# Reading a minibinder interface on hypoxanthine-guanine phosphoribosyltransferase

Let's begin with the surface our binder covers: a largely hydrophobic stretch of helix and neighboring strand, bordered by loops carrying polar and charged side chains. It belongs to hypoxanthine-guanine phosphoribosyltransferase from an Acidimicrobiaceae bacterium. A 79-residue minibinder lies across it, mainly using its first and third helices.

Here is the target: MTSPRLHRTADEIASRIDELAIELVDWLDADTVVVGVLKGCLPFMADLVRRFPVPVEVDFLALSPFAPDSGRVRLTHDLSIDVSGRNVLLVEGVVDTGFRLDYLRRHLVAHGAVGVRVCTLFDRADRRVLPMGLDHVGFDTGASFLVGFGLDHRGEFRNLP

And here is the starting binder: MKEKIIKLIDLILEFVNDPTPKQVKKFSKVLMDTNFSKRKRLKLVEILEDVVREDKDLDEKIRKEILKELEKLKEEVKN

Here is the predicted structure of the unmutated complex.
Amino acid sequence: MTSPRLHRTADEIASRIDELAIELVDWLDADTVVVGVLKGCLPFMADLVRRFPVPVEVDFLALSPFAPDSGRVRLTHDLSIDVSGRNVLLVEGVVDTGFRLDYLRRHLVAHGAVGVRVCTLFDRADRRVLPMGLDHVGFDTGASFLVGFGLDHRGEFRNLP
Amino acid sequence: MKEKIIKLIDLILEFVNDPTPKQVKKFSKVLMDTNFSKRKRLKLVEILEDVVREDKDLDEKIRKEILKELEKLKEEVKN
């Protein structure tokens, strides 16, 4: 059985991103680093950051499966900005099991981030394996797989209406 | 600074939809006009490489041409 599919219009997504930017405004400062989790973060991150009323530094992280004989993930693109002593906003397109996000939170703390918040456009909360608090959630989709905005696959996040 | 990173993200998204050597040159002009560190510039170029390598529908001749342009850009960033 495949997961149910949900469709959000471009206008619904844009309105929700407006709200997310408002939720974040009082927490953001000039020292905050916004870190996108590649590549699914890119459409969401561009729209989100465009709405911020203050300058922020932007960086990226990417994960892939570890070497062929491992089921663990590893960083393929690590931080290029020093986050020690700074707040970090971690931006994801979709969160499901929580394993990637747990790894990335630990990674940021290990590099000296003093506050880490997570903002995701879509939360597949019924797919969660690791309990975790998400700070800013665009849409709770349960176990549904969302198509249309292209956040799950690089080839699929283009051609949005 | 914020405008430049947003512009680069927009160019990456355009590249996802239409990967061409011309788009690499467009990206290169914006990237080299930044004050970003060598490491940050290199990471942004590597994002484009990932896009091209992961695009299963891209013509192989065009893919090779794009990767050649990206390698030139990486060398320019390193210098």

Every structure and binding outcome you'll meet comes from a model, and none has been measured. Mutations are always in the binder, and each candidate is compared with its parent, the best design so far.

## 1. Ile9→Met

Ile9, in the first helix, rests against the target's Leu42, Ala46 and Phe60. We examine predicted binding for Ile9→Met, and the result is parity with the parent. Methionine keeps those partners and also reaches the target's Met45, so the patch seems to accept either hydrophobic shape. We keep the parent.

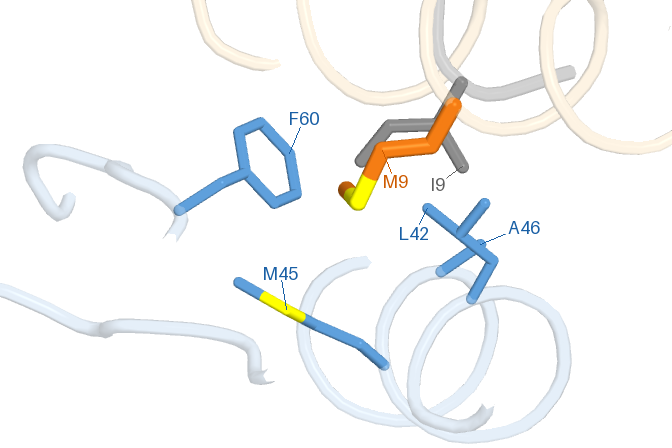
Ile9→Met beside Leu42, Met45, Ala46 and Phe60, with the old side chain gray, the new one orange and target residues blue. The close-ups each come from a single predicted structure, whose polar contacts are dashed; a bond that most other predictions lack is treated as absent in the text.

## 2. Glu54→Asp

Glu54, in the third helix, forms a salt bridge with the target's Lys39. Here's my read on the prediction for Glu54→Asp: probably no real difference in affinity. The shorter acid still makes the bridge, presumably because lysine is flexible enough to meet it. Glutamate stays.

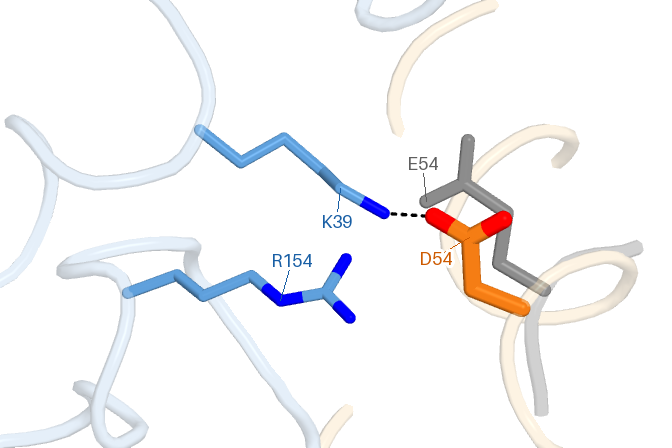
Glu54→Asp with the target's Lys39 and Arg154.

## 3. Ile5→Leu

Ile5, in the first helix, sits against Val58 on the target's strand. Ile5→Leu is predicted to weaken binding. Leucine still touches Val58, while the binder's Lys2 shifts from the target's Val49 toward Arg50. Isoleucine's branching may fit better, though the contacts don't settle that. We keep Ile5.

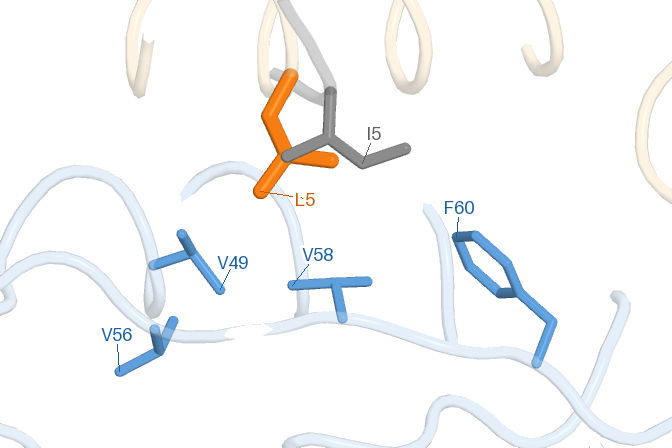
Ile5→Leu among the target's Val49, Val56, Val58 and Phe60.

## 4. Leu13→Ile, Leu44→Ser and Glu46→Ile

Leu13, in the first helix, touches the target's Leu42, Pro43 and Phe157. In the third helix, Leu44 meets the target's Phe60 and Glu46 its His77. With all three mutations, the binder is expected to bind about as avidly as the parent.

Ile13 lets go of Pro43, Ser44 finds no lasting partner, and Ile46 stays against His77. Elsewhere, hydrogen bonds come and go, so gains and losses may be cancelling. None of these mutations is kept.

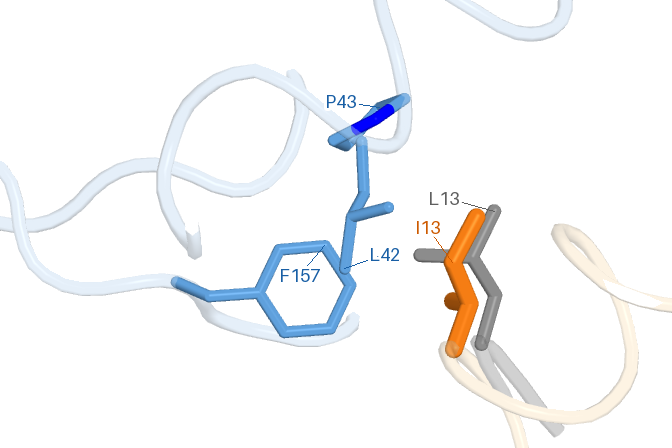
Leu13→Ile with the target's Leu42, Pro43 and Phe157.

## 5. Asp50→Asn

Asp50, in the third helix, hydrogen-bonds to the target's His77. When we examine Asp50→Asn, the result is a predicted gain in binding over the parent.

Asparagine only grazes the target's Thr76 and His77. The binder's Ile12 and Val16 pick up the target's Leu42 and Lys39, respectively, but its Lys43 loses a salt bridge to the target's Asp59. Shedding a negative charge may help here, though the contacts offer no clear explanation. This becomes the parent.

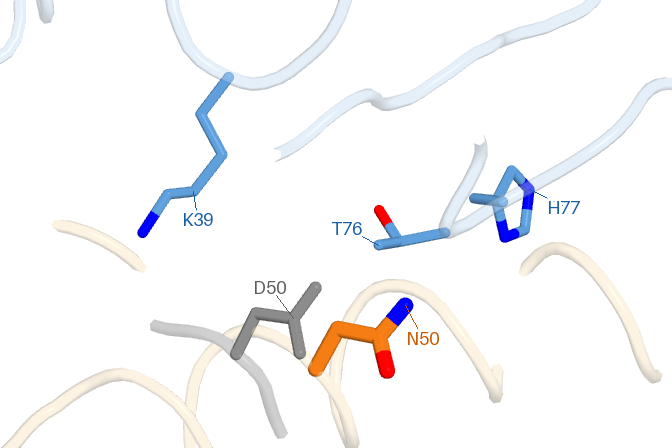
Asp50→Asn near the target's Lys39, Thr76 and His77.

## 6. Val16→Tyr, Asn17→Trp and Ile47→Asn

Val16 and Asn17, in the first helix, touch the target's Lys39 and Arg158, respectively. Ile47, in the third, lies against the target's Leu38, Phe60 and His77. My read on the prediction for this trio: probably a large loss in affinity.

The model can no longer place the binder reliably, so there are no new contacts to trust. The added rings might crowd the interface, or asparagine might spoil a hydrophobic contact, but we can't separate the causes. The parent stands.

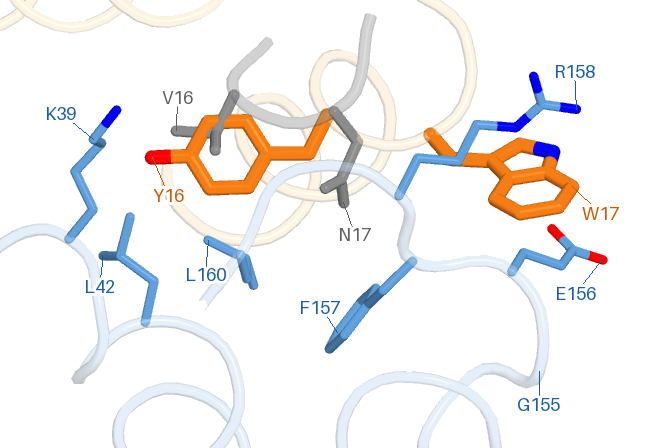
Val16→Tyr and Asn17→Trp near the target's Lys39, Leu42, Phe157 and Arg158.

## 7. Leu13→Gln

In this parent, Leu13 covers the target's Leu42 and Pro43. Leu13→Gln sharply weakens predicted binding. Glutamine touches the same residues, so a contact list alone would mislead you. The likely cost is pressing a polar amide against a nonpolar surface that cannot replace its hydrogen bonds to water. We discard it.

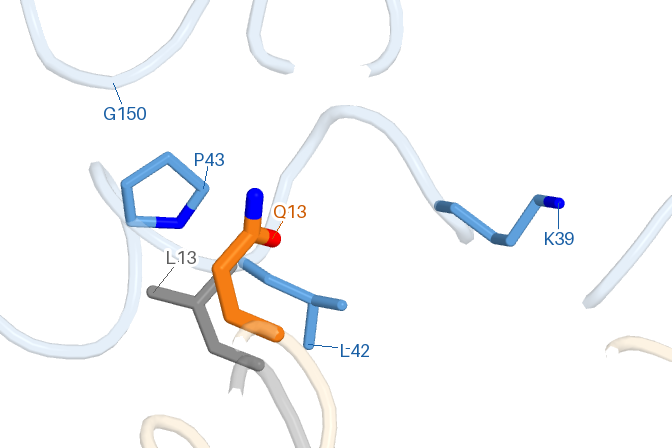
Leu13→Gln with the target's Lys39, Leu42, Pro43 and Gly150.

## 8. Leu13→Trp

Again we start from leucine against the target's Leu42 and Pro43. The binder with Leu13→Trp should, by prediction, bind more avidly than the parent.

Tryptophan keeps those contacts and extends to the target's Arg158, while the binder's Lys2 gains a hydrogen bond to the target's Arg50 backbone. Alongside the isoleucine and glutamine results, this suggests a site that wants nonpolar surface and has room for more. We carry Trp13 forward.

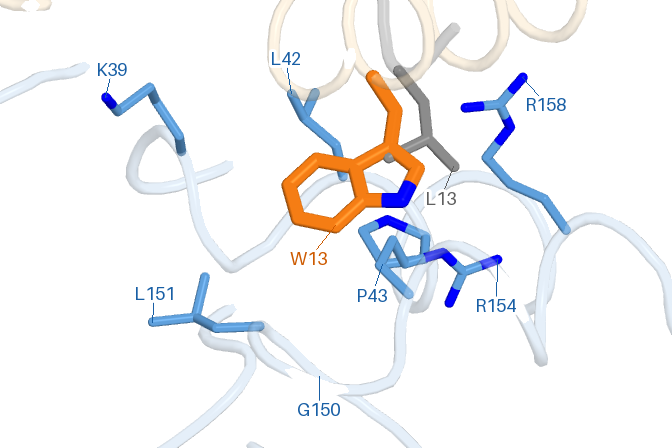
Leu13→Trp with the target's Leu42, Pro43, Gly150, Arg158 and nearby residues.

## 9. Lys2→Met, Ile6→Val and Glu46→Ala

Lys2, at the start of the first helix, hydrogen-bonds to the target's backbone at Val49, Arg50 and Phe52. Ile6 leans on that Val49 and Arg50, and Glu46 now hydrogen-bonds to the target's His77. We examine predicted binding for the combination, and find a large loss relative to the parent.

Met2 gives up the hydrogen bonds and touches the target's Val49 and Pro55. Val6 meets the target's Ala46 and Arg50, and the binder's Ala46 hardly reaches His77. Both helices may lose some grip, but we can't blame any single mutation. All are dropped.

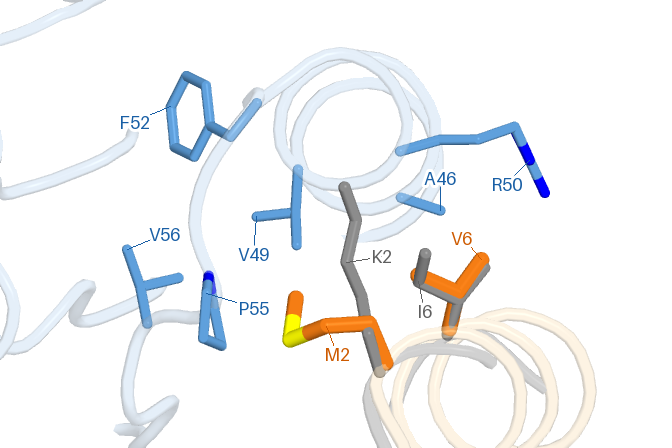
Lys2→Met and Ile6→Val with the target's Ala46, Val49, Arg50, Phe52, Pro55 and Val56.

## 10. Lys43→Glu

Lys43, in the third helix, touches the target's His77 and Ser80 and hydrogen-bonds to its Asp78 backbone. My read on Lys43→Glu: probably no real difference in predicted affinity.

Glutamate sits near the like charge of the target's Asp59, but hydrogen-bonds to His77 and Ser80. Meanwhile, the binder's Lys40 forms a salt bridge with Asp59, perhaps offsetting the repulsion. We keep Lys43.

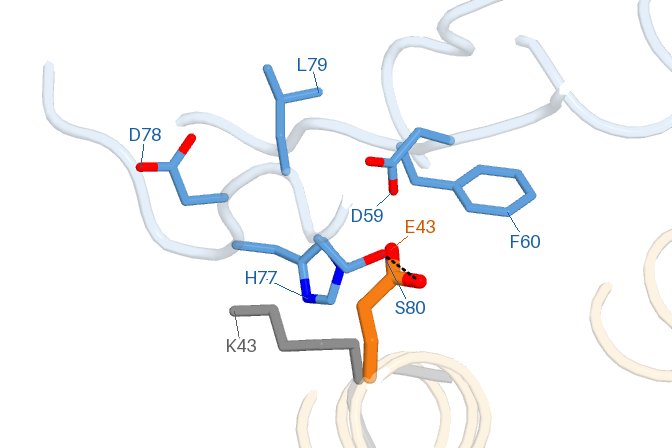
Lys43→Glu among the target's Asp59, Phe60, His77, Asp78, Leu79 and Ser80.

## 11. Ile9→Met, Ile12→Met and Lys40→Leu

Ile9 touches the target's Leu42, Met45, Ala46 and Phe60, and Ile12 shares Leu42. Lys40, in the third helix, hydrogen-bonds to the target's Val58 backbone. Together, these mutations are predicted to strengthen binding.

Both methionines keep their predecessors' partners, and Leu40 settles against the target's Ser80. The binder's Phe36 now meets Val58, and its Lys43 regains bonds to the target's Asp59 and Phe60 backbone. Ile9→Met alone made little difference earlier, which hints at the other mutations or at cooperation. All three enter the parent.

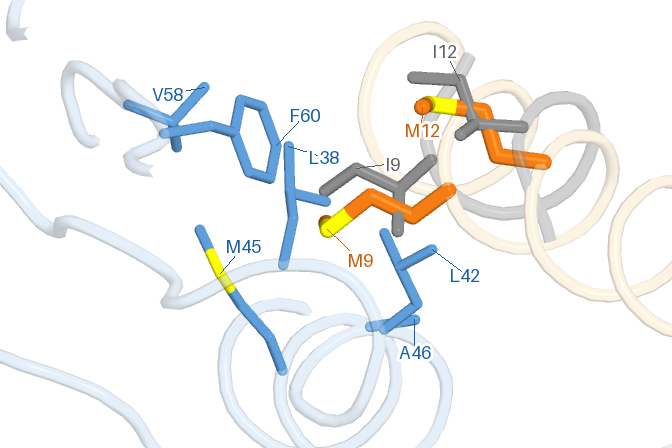
Ile9→Met and Ile12→Met with the target's Leu38, Leu42, Met45, Ala46, Val58 and Phe60.

## 12. Leu40→Phe

Leu40 rests on the target's Ser80. With Leu40→Phe, the binder is expected to bind less avidly than the parent. The ring adds contacts with the target's Asp59 and Phe60, but the binder's Phe36 loses the target's Val58. I infer that the extra bulk disturbs neighboring packing. Leucine stays.

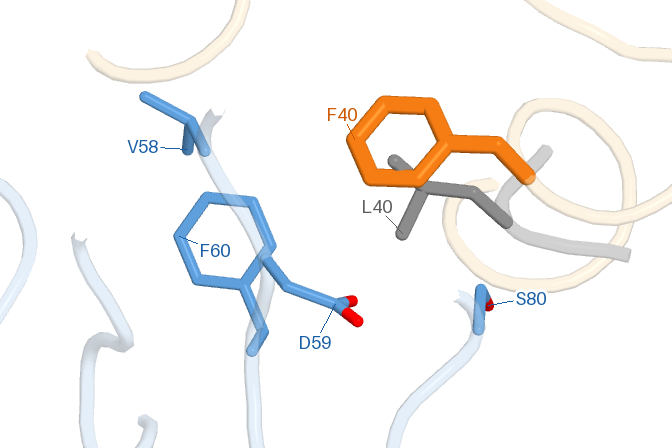
Leu40→Phe beside the target's Val58, Asp59, Phe60 and Ser80.

## 13. Lys2→Met

Lys2 touches the target's Val49 and bonds to its backbone at Val49, Arg50 and Phe52. We examine Lys2→Met alone, and predicted binding is on a par with the parent. Methionine lies against the target's Val49, Pro55 and Val56, so hydrophobic contact apparently makes up for the lost hydrogen bonds. The parent is unchanged.

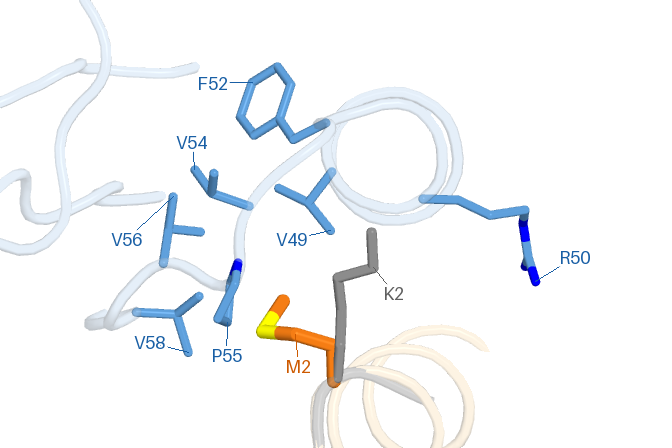
Lys2→Met near the target's Val49, Arg50, Phe52, Pro55 and Val56.

## 14. Arg39→Glu, Leu40→Ile and Val51→Ser

Along the third helix, Arg39 and Leu40 touch the target's Ser80, and Val51 its Lys39. Here's my read on the prediction for this set: probably little change in affinity.

Glu39 and Ile40 keep Ser80, with Ile40 also reaching the target's Ile81, and Ser51 hydrogen-bonds to the target's Lys39. These positions seem adaptable, although opposing effects could be hidden. We stay with the parent.

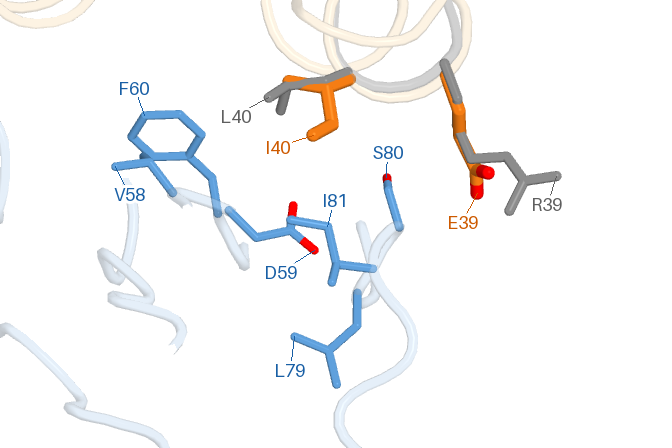
Leu40→Ile and Arg39→Glu with the target's Val58, Asp59, Phe60, Leu79, Ser80 and Ile81.

## 15. Ile6→Val

Ile6 lies against the target's Val49 and Arg50. Ile6→Val leaves predicted binding essentially unchanged, and we keep isoleucine. Valine holds both partners and adds the target's Ala46, so the smaller side chain seems sufficient.

Now recall candidate 9. Lys2→Met and Ile6→Val are each tolerated alone, albeit on a later parent. That points toward Glu46→Ala, or the combination, as the source of that loss.

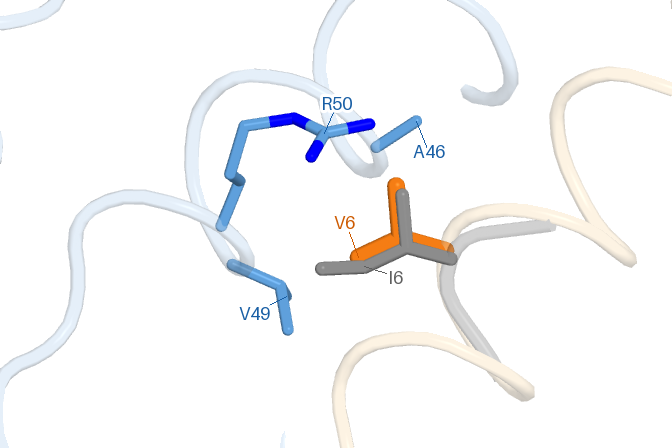
Ile6→Val with the target's Ala46, Val49 and Arg50.

## 16. Arg39→Lys

The binder's Arg39 touches the target's Ser80. The model suggests that a binder with Arg39→Lys should bind as avidly as the parent. Lysine preserves the contact, and since glutamate did too, the particular charged group probably matters little. Arginine stays.

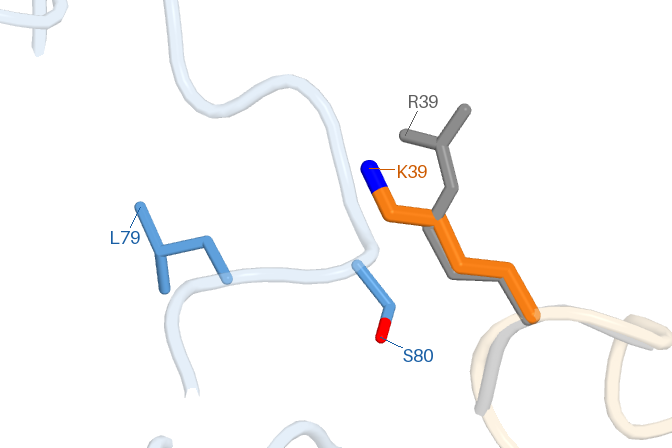
The binder's Arg39→Lys beside the target's Leu79 and Ser80.

## 17. Asp18→Arg

Asp18 sits in a binder loop with no persistent target contact. We examine Asp18→Arg, and the predicted result is parity with the parent. Arginine finds no partner either, so the charge reversal is probably too remote to matter. We don't keep it.

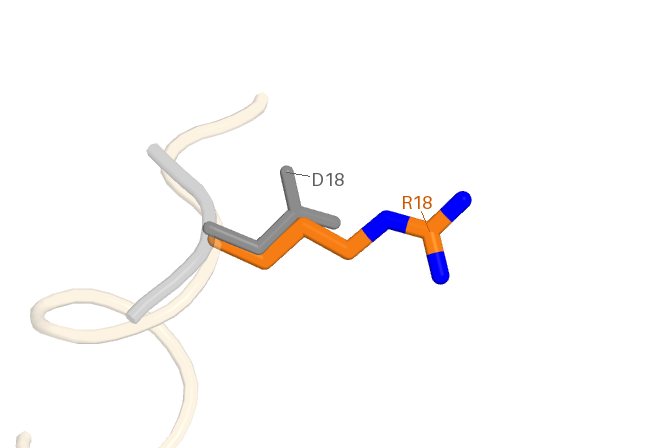
Asp18→Arg, with no target residue close enough to be drawn.

## What this target wants

The best design is candidate 11, carrying Ile9→Met, Ile12→Met, Leu13→Trp, Lys40→Leu and Asp50→Asn. It is predicted to bind far better than the starting design, with a confidently modelled interface.

Here is its sequence: MKEKIIKLMDLMWEFVNDPTPKQVKKFSKVLMDTNFSKRLRLKLVEILENVVREDKDLDEKIRKEILKELEKLKEEVKN

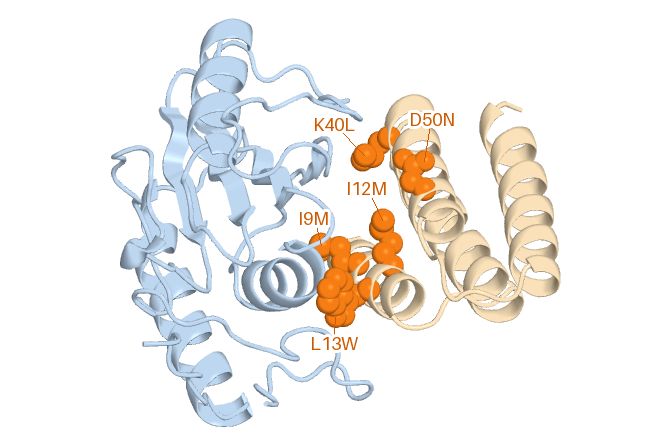
The final complex, with the target pale blue, the binder pale orange and side chains that differ from the start as orange spheres.

The predictions favor a hydrophobic face on the binder's first helix. Ile5 meets the target's Val58, Met9 and Met12 share its Leu42, and Trp13 covers its Leu42, Pro43 and Gly150. Position 13 gives the clearest lesson: a large aromatic is favored, and polar glutamine is costly. The binder's Lys2 and Asp10 add polar contacts around the target's Arg50, though position 2 also accepts methionine and position 6 valine.

On the third helix, the favored design has a medium-sized aliphatic residue at 40, with Leu44 and Ile47 against the target's Phe60 and Leu38, respectively. Lys43 pairs with the target's Asp59, although that salt bridge appears dispensable. Position 46 may need enough bulk to reach the target's His77, and position 50 does better with neutral asparagine than aspartate.

The predictions argue against leucine at binder position 5, phenylalanine at 40, and the combinations in candidates 6 and 9. Above all, they favor side chains whose shape and polarity suit their patch, since extra contacts alone do not guarantee better predicted binding.